# A Minibinder at the Histidine Face of an HPt Domain

A histidine stands on one helix of the target, an HPt domain-containing protein from Cellvibrionaceae. Lysine and arginine lie nearby, next to a groove lined by serine, threonine, glutamine and nonpolar side chains. A 67-residue minibinder lays two helices across this site. All structures and outcomes here are computed, with binding judged from modelled interfaces rather than measured.

Target sequence: MTEAVIDTAVLNEMFGDDQALTRAILDQFRRSAAPYMVELVSAMGGRSADGVGALAHKLKSSSRTIGATPLGDLCECLEQAARQQDWEAMVRLQPEVEQMLQQVLQAVEQDSTS

Starting binder: SSEEDAEELRDLKREVRPIIRALRRLLRDQKNNPGSSEEEEEELAATIDQLFELTDRIFELERRLSQ

Folding the sequences together gives this model.
Amino acid sequence: MTEAVIDTAVLNEMFGDDQALTRAILDQFRRSAAPYMVELVSAMGGRSADGVGALAHKLKSSSRTIGATPLGDLCECLEQAARQQDWEAMVRLQPEVEQMLQQVLQAVEQDSTS
Amino acid sequence: SSEEDAEELRDLKREVRPIIRALRRLLRDQKNNPGSSEEEEEELAATIDQLFELTDRIFELERRLSQ
């Protein structure tokens, strides 16, 4: 069950019934996922708060566009922790972001309109 | 201020419209010319990334104005 991780009403409000556009948006999100996870692991390992913040911002923005509000909210928390250089919070949030991203990716894959 | 936020929200929503039109044009062009180049794929991705940024700011402003 992939319910609650993506709010399809957001996609409908933004793009209407334009299935080709919606698919392109979801495909862009999906294509960016692996690079985002690599970027997060790298920034955390290198203790680059700016890198964590930049990743969190990008994932937050794309998540909100596709209606993945829980992931967007986690990324907002991570972005704020990075701005504060709050490494304890960033370490705590990293696995939550990664796990939610995996759930969103499963929902995107299952909601393919092919 | 809430007046400044509301004005920015209106401006951002106006900015979204041409981006959506550009995305639709790019997708139509790809359909008509299958086997698109790396340049065309990069333009599509960059245009979608522009939309992501605007949507994020719109979300923030809508949340603040609803409080």

Each mutant is made from, and compared with, the incumbent, the best design so far. Substitutions are always in the binder, and the residues they contact belong to the target.

## The second helix and the basic edge

The first mutant changes glutamine 50 to glutamate, at a second-helix position with no persistent target contact. Once this variant is adopted, the binder is predicted to bind about as before. Glu50 also finds no partner, which probably explains why its charge matters little. The starting design remains the incumbent.

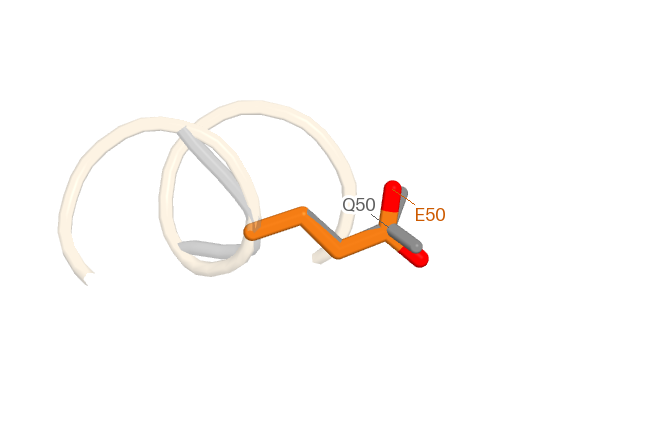
Glutamine 50 to glutamate, with the old side chain gray and the new one orange; target residues, blue in the close-ups, are too distant to appear here. Here and below, any dashes link polar atoms that lie close in one sampled model; a bond that most other predictions lack is treated as absent in the text.

Aspartate 56 to arginine replaces a residue that forms salt bridges with the target's Lys60 and Arg64 and rests against Ser61. With this modification, predicted affinity falls. Arg56 hydrogen-bonds to His57 and lies along Lys60 and Ser61, but the salt bridges are gone. Placing a positive charge beside Lys60 is the likely cost, and Asp56 stays.

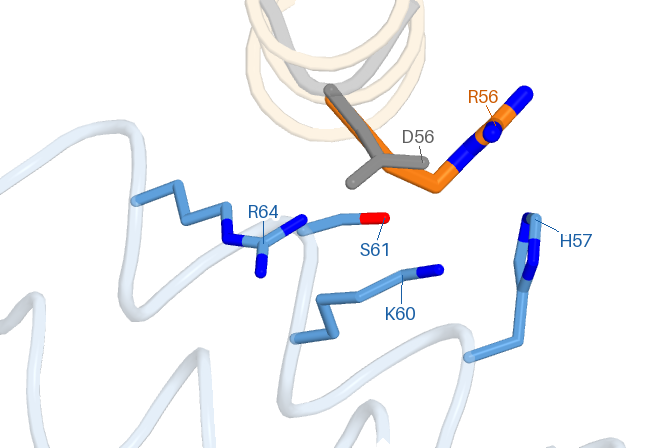
Aspartate 56 to arginine, with the target's His57, Lys60, Ser61 and Arg64.

Phenylalanine 59 to leucine alters a side chain lying against the target's Arg64. The substitution renders the binder more potent at binding in the model. Leu59 meets Val10 and Met14, and the binder's Leu51 and Phe52 both reach Ile25, although Glu60 loses its salt bridge to Arg64. The smaller side chain may let the helix settle closer to the nonpolar surface. This mutant becomes the incumbent.

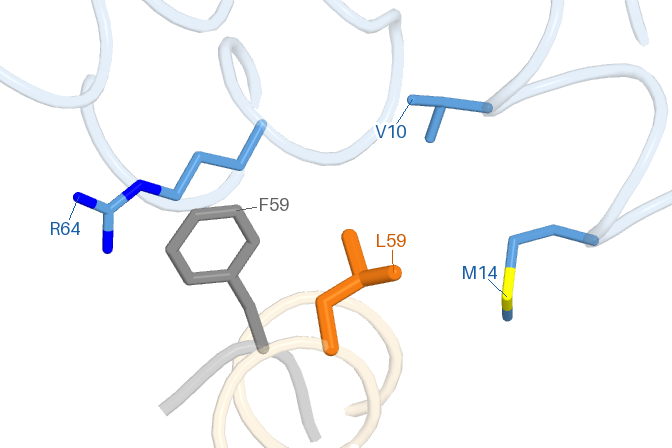
Phenylalanine 59 to leucine, with the target's Val10, Met14 and Arg64.

## The groove and its glutamine wall

The next mutant combines leucine 23 to isoleucine, phenylalanine 52 to tyrosine and aspartate 56 to asparagine. Leu23, on the first helix, touches the target's Leu21; Phe52 sits among Ile25, Gln28, Ser61, Ser62 and Thr65; Asp56 pairs with Lys60 and hydrogen-bonds to Ser61. The predicted verdict is an improvement on the incumbent.

Ile23 keeps the Leu21 contact, and Asn56 merely rests against Ser61. Tyr52 occupies the groove and adds hydrogen bonds to the backbone of Ile25 and Phe29, along with a main-chain hydrogen bond involving Thr65. A hydroxyl satisfied within the groove is a plausible benefit, but the credit cannot be divided. All three substitutions are carried forward.

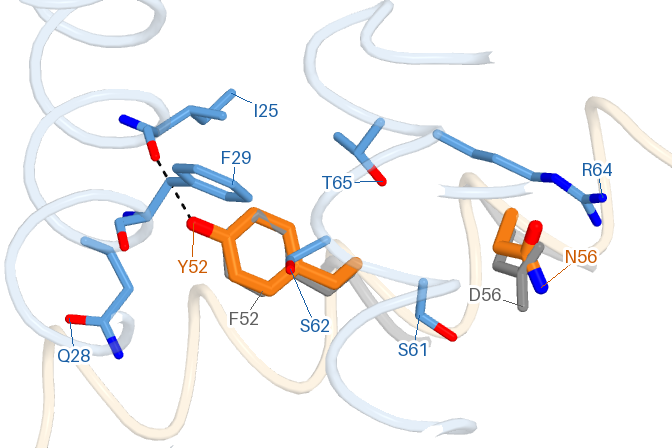
Phenylalanine 52 to tyrosine and aspartate 56 to asparagine, with target residues including Ile25, Gln28, Phe29, Ser61 and Thr65.

Aspartate 49 to leucine is tried with isoleucine 58 to tyrosine and arginine 63 to glutamine. Asp49 hydrogen-bonds to the target's Gln28, Ile58 touches Met14, and Arg63 lies near the similarly charged Arg64. The model suggests that this combination hinders recognition. Leu49 gives up the hydrogen bond and only grazes Tyr36, Tyr58 still meets Met14, and Gln63 has no lasting partner. The lost bond or the bulk at position 58 could contribute, but neither is isolated. The incumbent stands.

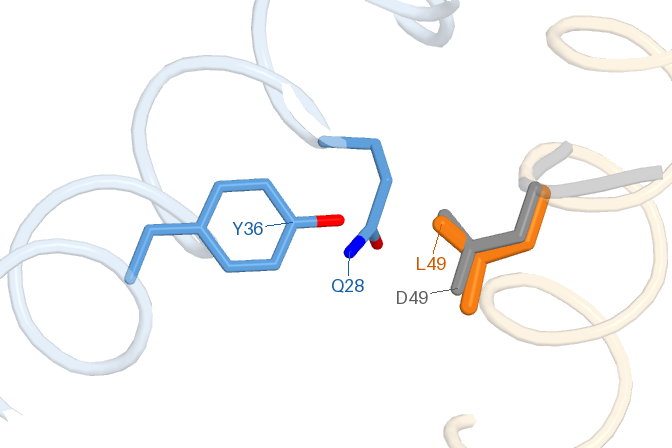
Aspartate 49 to leucine, with the target's Gln28 and Tyr36.

Isoleucine 48 to alanine shortens a side chain nestled against the target's Ala24 and Gln28. With this variant in place, the binder is expected to bind far more loosely. Ala48 reaches only Gln28, the binder's Asp49 and Tyr52 lose their own contacts with that glutamine, and Leu27 leaves Ala20. The isoleucine appears to brace its neighbors as well as fill space, and it is retained.

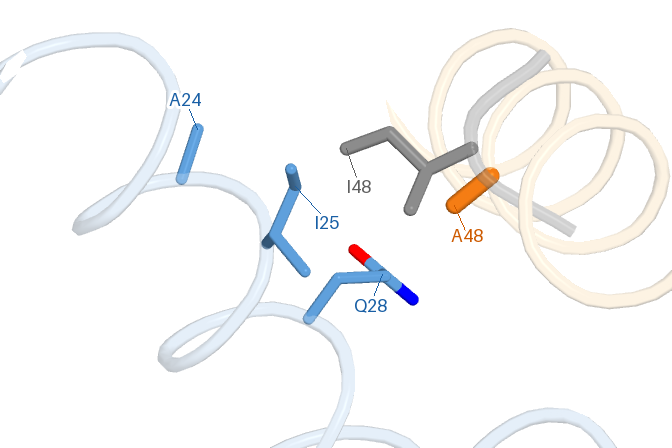
Isoleucine 48 to alanine, with the target's Ala24, Ile25 and Gln28.

## Between the histidine and the groove

Glutamate 53 to asparagine changes a residue that hydrogen-bonds to the target's His57 and Ser61. Through this substitution, computed affinity holds roughly steady. Asn53 only brushes Ser61, so the original bonds seem to add little, perhaps because water competes for them. The incumbent is kept.

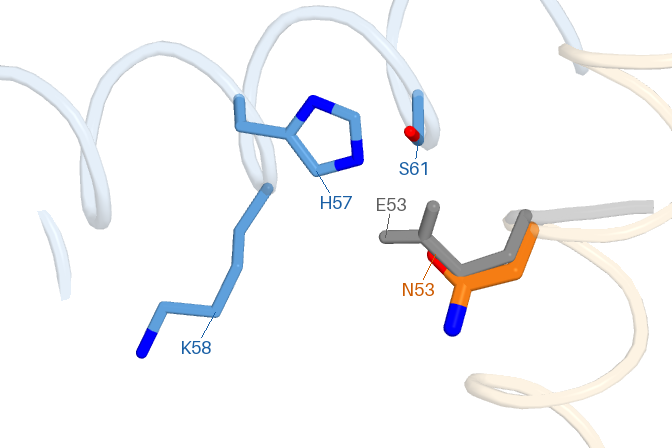
Glutamate 53 to asparagine, with the target's His57, Lys58 and Ser61.

Glutamate 53 to arginine reverses the charge of the same partner of His57 and Ser61. This leaves the binder neither clearly more nor less potent in the prediction. Arg53 makes only glancing contact with Ser61, and its flexible chain presumably has room to avoid the target's positive charges. Glu53 stays.

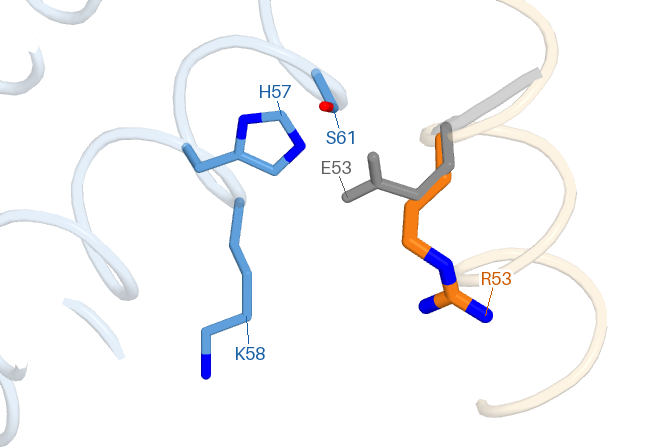
Glutamate 53 to arginine, with the target's His57, Lys58 and Ser61.

Aspartate 49 to asparagine, tyrosine 52 to phenylalanine and threonine 55 to glycine come together. Asp49 bonds to the target's Gln28, Tyr52 bonds to backbone in the groove, and Thr55 lies against Met14 and Thr65. Binding is computed to be greatly weakened relative to the incumbent.

Asn49 preserves its hydrogen bond, but Phe52 lacks those to Ile25 and Phe29, and Gly55 scarcely reaches either former partner. The binder's Ile20 and Ile58 also lose Phe15 and Met14, respectively. Glycine leaves a gap and tends to destabilize helices, making it a reasonable suspect, though it is not tested alone. The mutant is discarded.

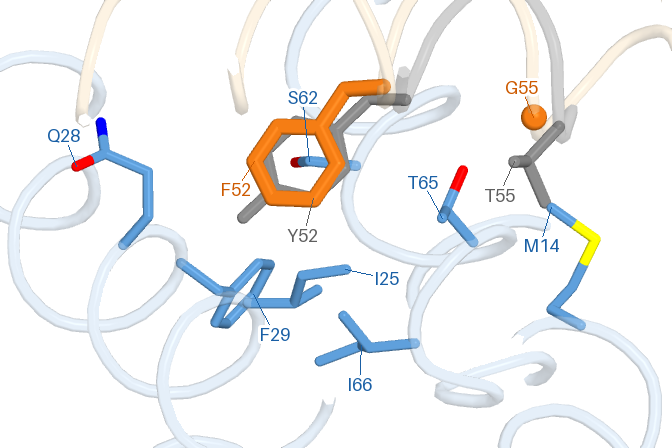
Tyrosine 52 to phenylalanine and threonine 55 to glycine, with target residues including Met14, Ile25, Phe29 and Thr65.

Another mutant joins aspartate 49 to methionine, glutamate 53 to leucine and arginine 63 to glutamate. The old residues bond to the target's Gln28, bond to His57 and Ser61, and sit near Arg64, respectively. The model suggests that recognition is essentially unaffected. Met49 skims Gln28, Ser32 and Tyr36, Leu53 skims His57 and Ser61, and Glu63 forms no stable pair. These polar contacts seem dispensable, unless relief of the repulsion at Arg64 offsets their loss. Nothing is carried forward.

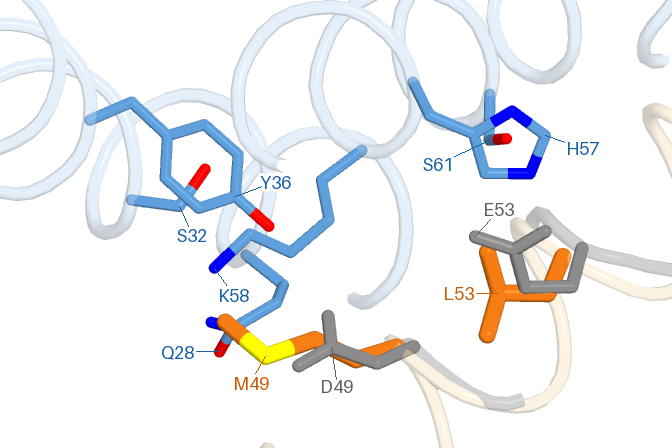
Glutamate 53 to leucine and aspartate 49 to methionine, with target residues including Gln28, Tyr36, His57 and Ser61.

Tyrosine 52 to isoleucine removes the ring that spans the groove from the target's Ile25 and Phe29 to Ser61 and Thr65. Once it is made, the binder is predicted to bind much more loosely. Ile52 touches only Ser62 and Thr65 and makes none of the hydrogen bonds. A short, branched side chain apparently cannot cross the groove, and tyrosine is kept.

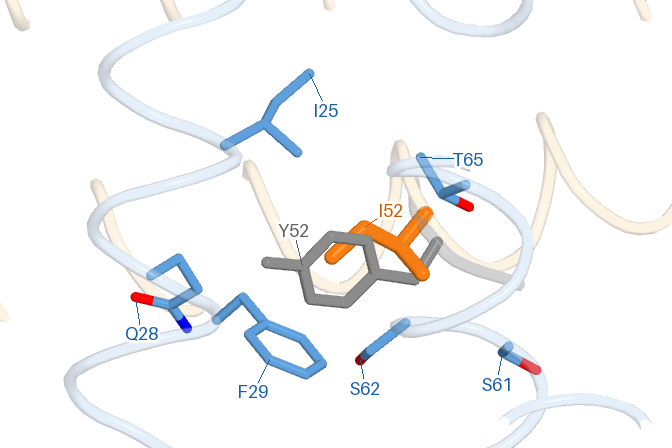
Tyrosine 52 to isoleucine, with the target's Ile25, Gln28, Phe29, Ser61, Ser62 and Thr65.

Isoleucine 20 to leucine accompanies tyrosine 52 to phenylalanine and asparagine 56 to methionine. Ile20 touches the target's Phe15, Tyr52 fills the groove, and Asn56 rests against Ser61. With the binder so modified, its modelled affinity stays about level.

Leu20 adds Leu21, and Met56 stretches along Lys60, Ser61 and Arg64. Phe52 loses the hydrogen bonds to Ile25 and Phe29 but still spans the groove. The hydroxyl therefore seems not to be essential, although the added packing may compensate for it. The incumbent is unchanged.

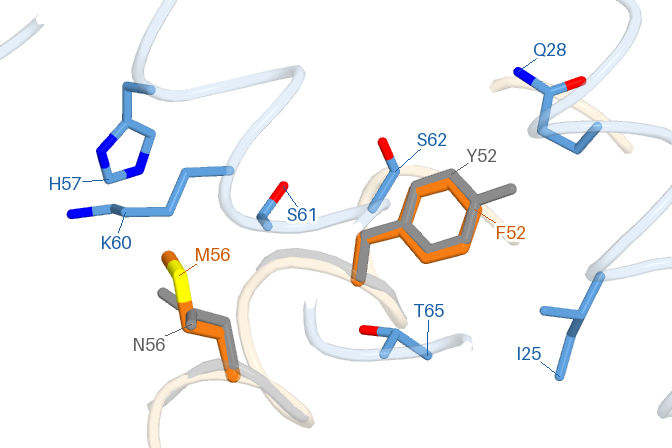
Tyrosine 52 to phenylalanine and asparagine 56 to methionine, with target residues including Ile25, Gln28, Lys60, Ser61 and Thr65.

Tyrosine 52 to histidine puts a smaller, more polar ring in place of the one contacting both sides of the groove. It renders the binder far less potent in the calculation. His52 keeps the target's Ser61, Ser62 and Thr65 but misses Ile25, Gln28 and Phe29, and the binder's Asp49 loses its bond to Gln28. Aromatic character alone seems insufficient without the reach of a larger ring. Tyr52 remains.

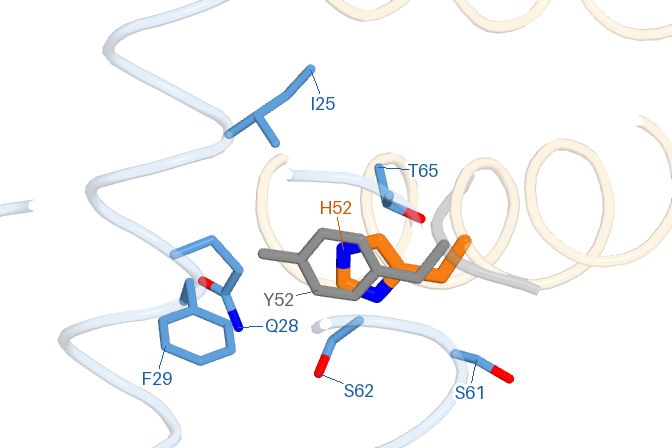
Tyrosine 52 to histidine, with the target's Ile25, Gln28, Phe29, Ser61, Ser62 and Thr65.

Glutamate 53 to glycine deletes the side chain that bonds to the target's His57 and Ser61. Predicted binding is about the same as the incumbent's. Gly53 makes only faint contact with Ser61. Together with the asparagine, arginine and leucine variants, this suggests that the position contributes little. The substitution is not adopted.

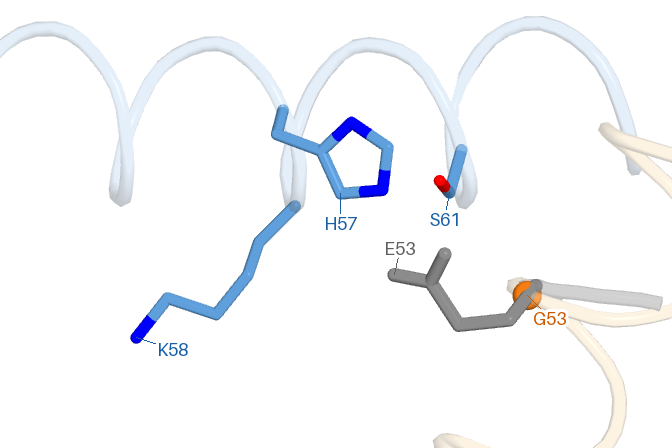
Glutamate 53 to glycine, with the target's His57, Lys58 and Ser61.

## The alanine patch and its margins

Isoleucine 48 to asparagine places a polar amide where a hydrocarbon meets the target's Ala24 and Gln28. The model suggests that this severely hinders recognition. Asn48 retains only Gln28, and the binder's Leu27, Asp49 and Tyr52 lose the same contacts as with alanine. Both results point to a need for nonpolar bulk over Ala24, and Ile48 stays.

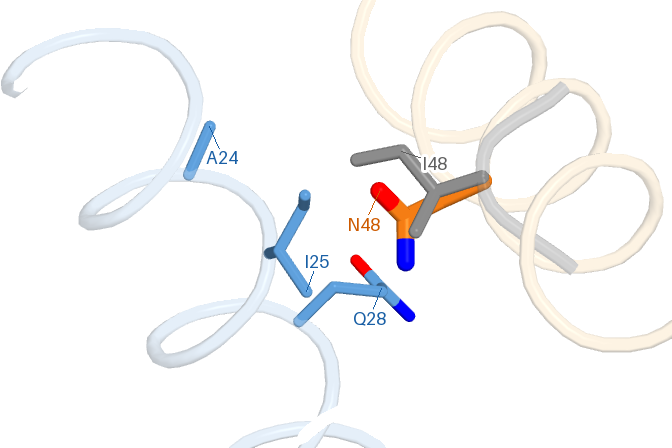
Isoleucine 48 to asparagine, with the target's Ala24, Ile25 and Gln28.

Leucine 27 to phenylalanine is combined with glutamate 53 to asparagine and leucine 59 to lysine. Leu27 covers the target's Ala20 and Ala24, Glu53 bonds to His57 and Ser61, and Leu59 lies against Arg64 in the incumbent. With these adopted, the binder is expected to bind far more loosely.

The model cannot place this mutant reliably, so its contacts offer no explanation. Since Asn53 alone is neutral, suspicion falls on crowding by Phe27, the charge of Lys59 near Arg64, or both. The mutant is set aside.

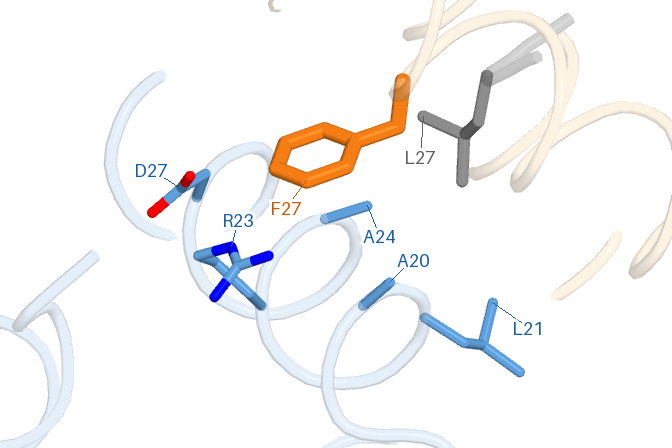
Leucine 27 to phenylalanine, with target residues including Ala20, Leu21 and Ala24.

Leucine 27 to alanine is tried with alanine 45 to tyrosine and aspartate 49 to serine. Leu27 covers the target's Ala20 and Ala24, Ala45 just reaches Gln28, and Asp49 hydrogen-bonds to it. Through these substitutions, predicted affinity falls. Tyr45 gains packing and hydrogen bonds with Gln28 and Arg31, and Ser49 keeps a bond to Gln28, but Ala27 no longer holds the target. Uncovering the alanines may outweigh the gains, though no single substitution can be blamed. The incumbent stands.

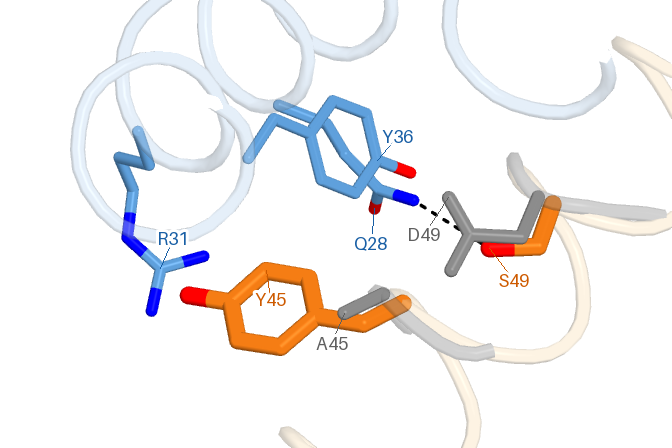
Alanine 45 to tyrosine and aspartate 49 to serine, with the target's Gln28, Arg31 and Tyr36.

## What the site asks of a binder

The best design carries leucine 23 to isoleucine, phenylalanine 52 to tyrosine, aspartate 56 to asparagine and phenylalanine 59 to leucine. It is predicted to bind better than the starting design, with a confidently modelled interface.

Final binder: SSEEDAEELRDLKREVRPIIRAIRRLLRDQKNNPGSSEEEEEELAATIDQLYELTNRILELERRLSQ

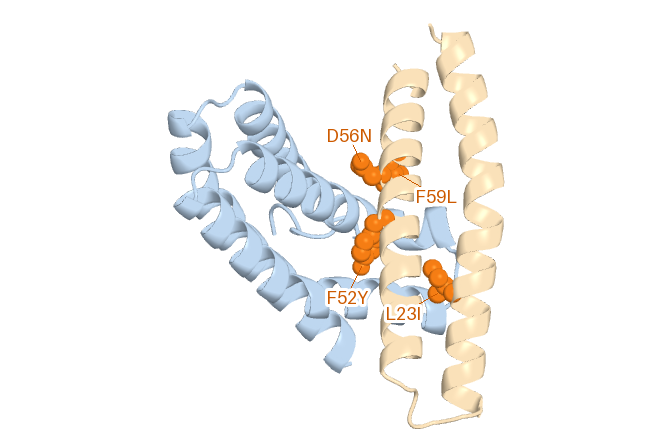
The final complex, with the target pale blue, the binder pale orange and the side chains that differ from the start as orange spheres.

The predictions favor an interface built on binder positions 48 and 52. Position 48 wants nonpolar bulk, such as isoleucine, against the target's Ala24 and Gln28. Position 52 wants a large aromatic ring across the groove, with tyrosine adding hydrogen bonds to the target backbone and phenylalanine tolerated in some combinations. Leucine is preferred to phenylalanine at 59. Leu27 over the target's alanines and Thr55 against Met14 and Thr65 are worth preserving, on evidence from combined substitutions only.

Positions 50 and 53 appear permissive, even though Glu53 bonds to the conspicuous His57. The changes to avoid, on these predictions, are a small or polar residue at 48, isoleucine or histidine at 52, and arginine at 56 beside the target's Lys60 and Arg64.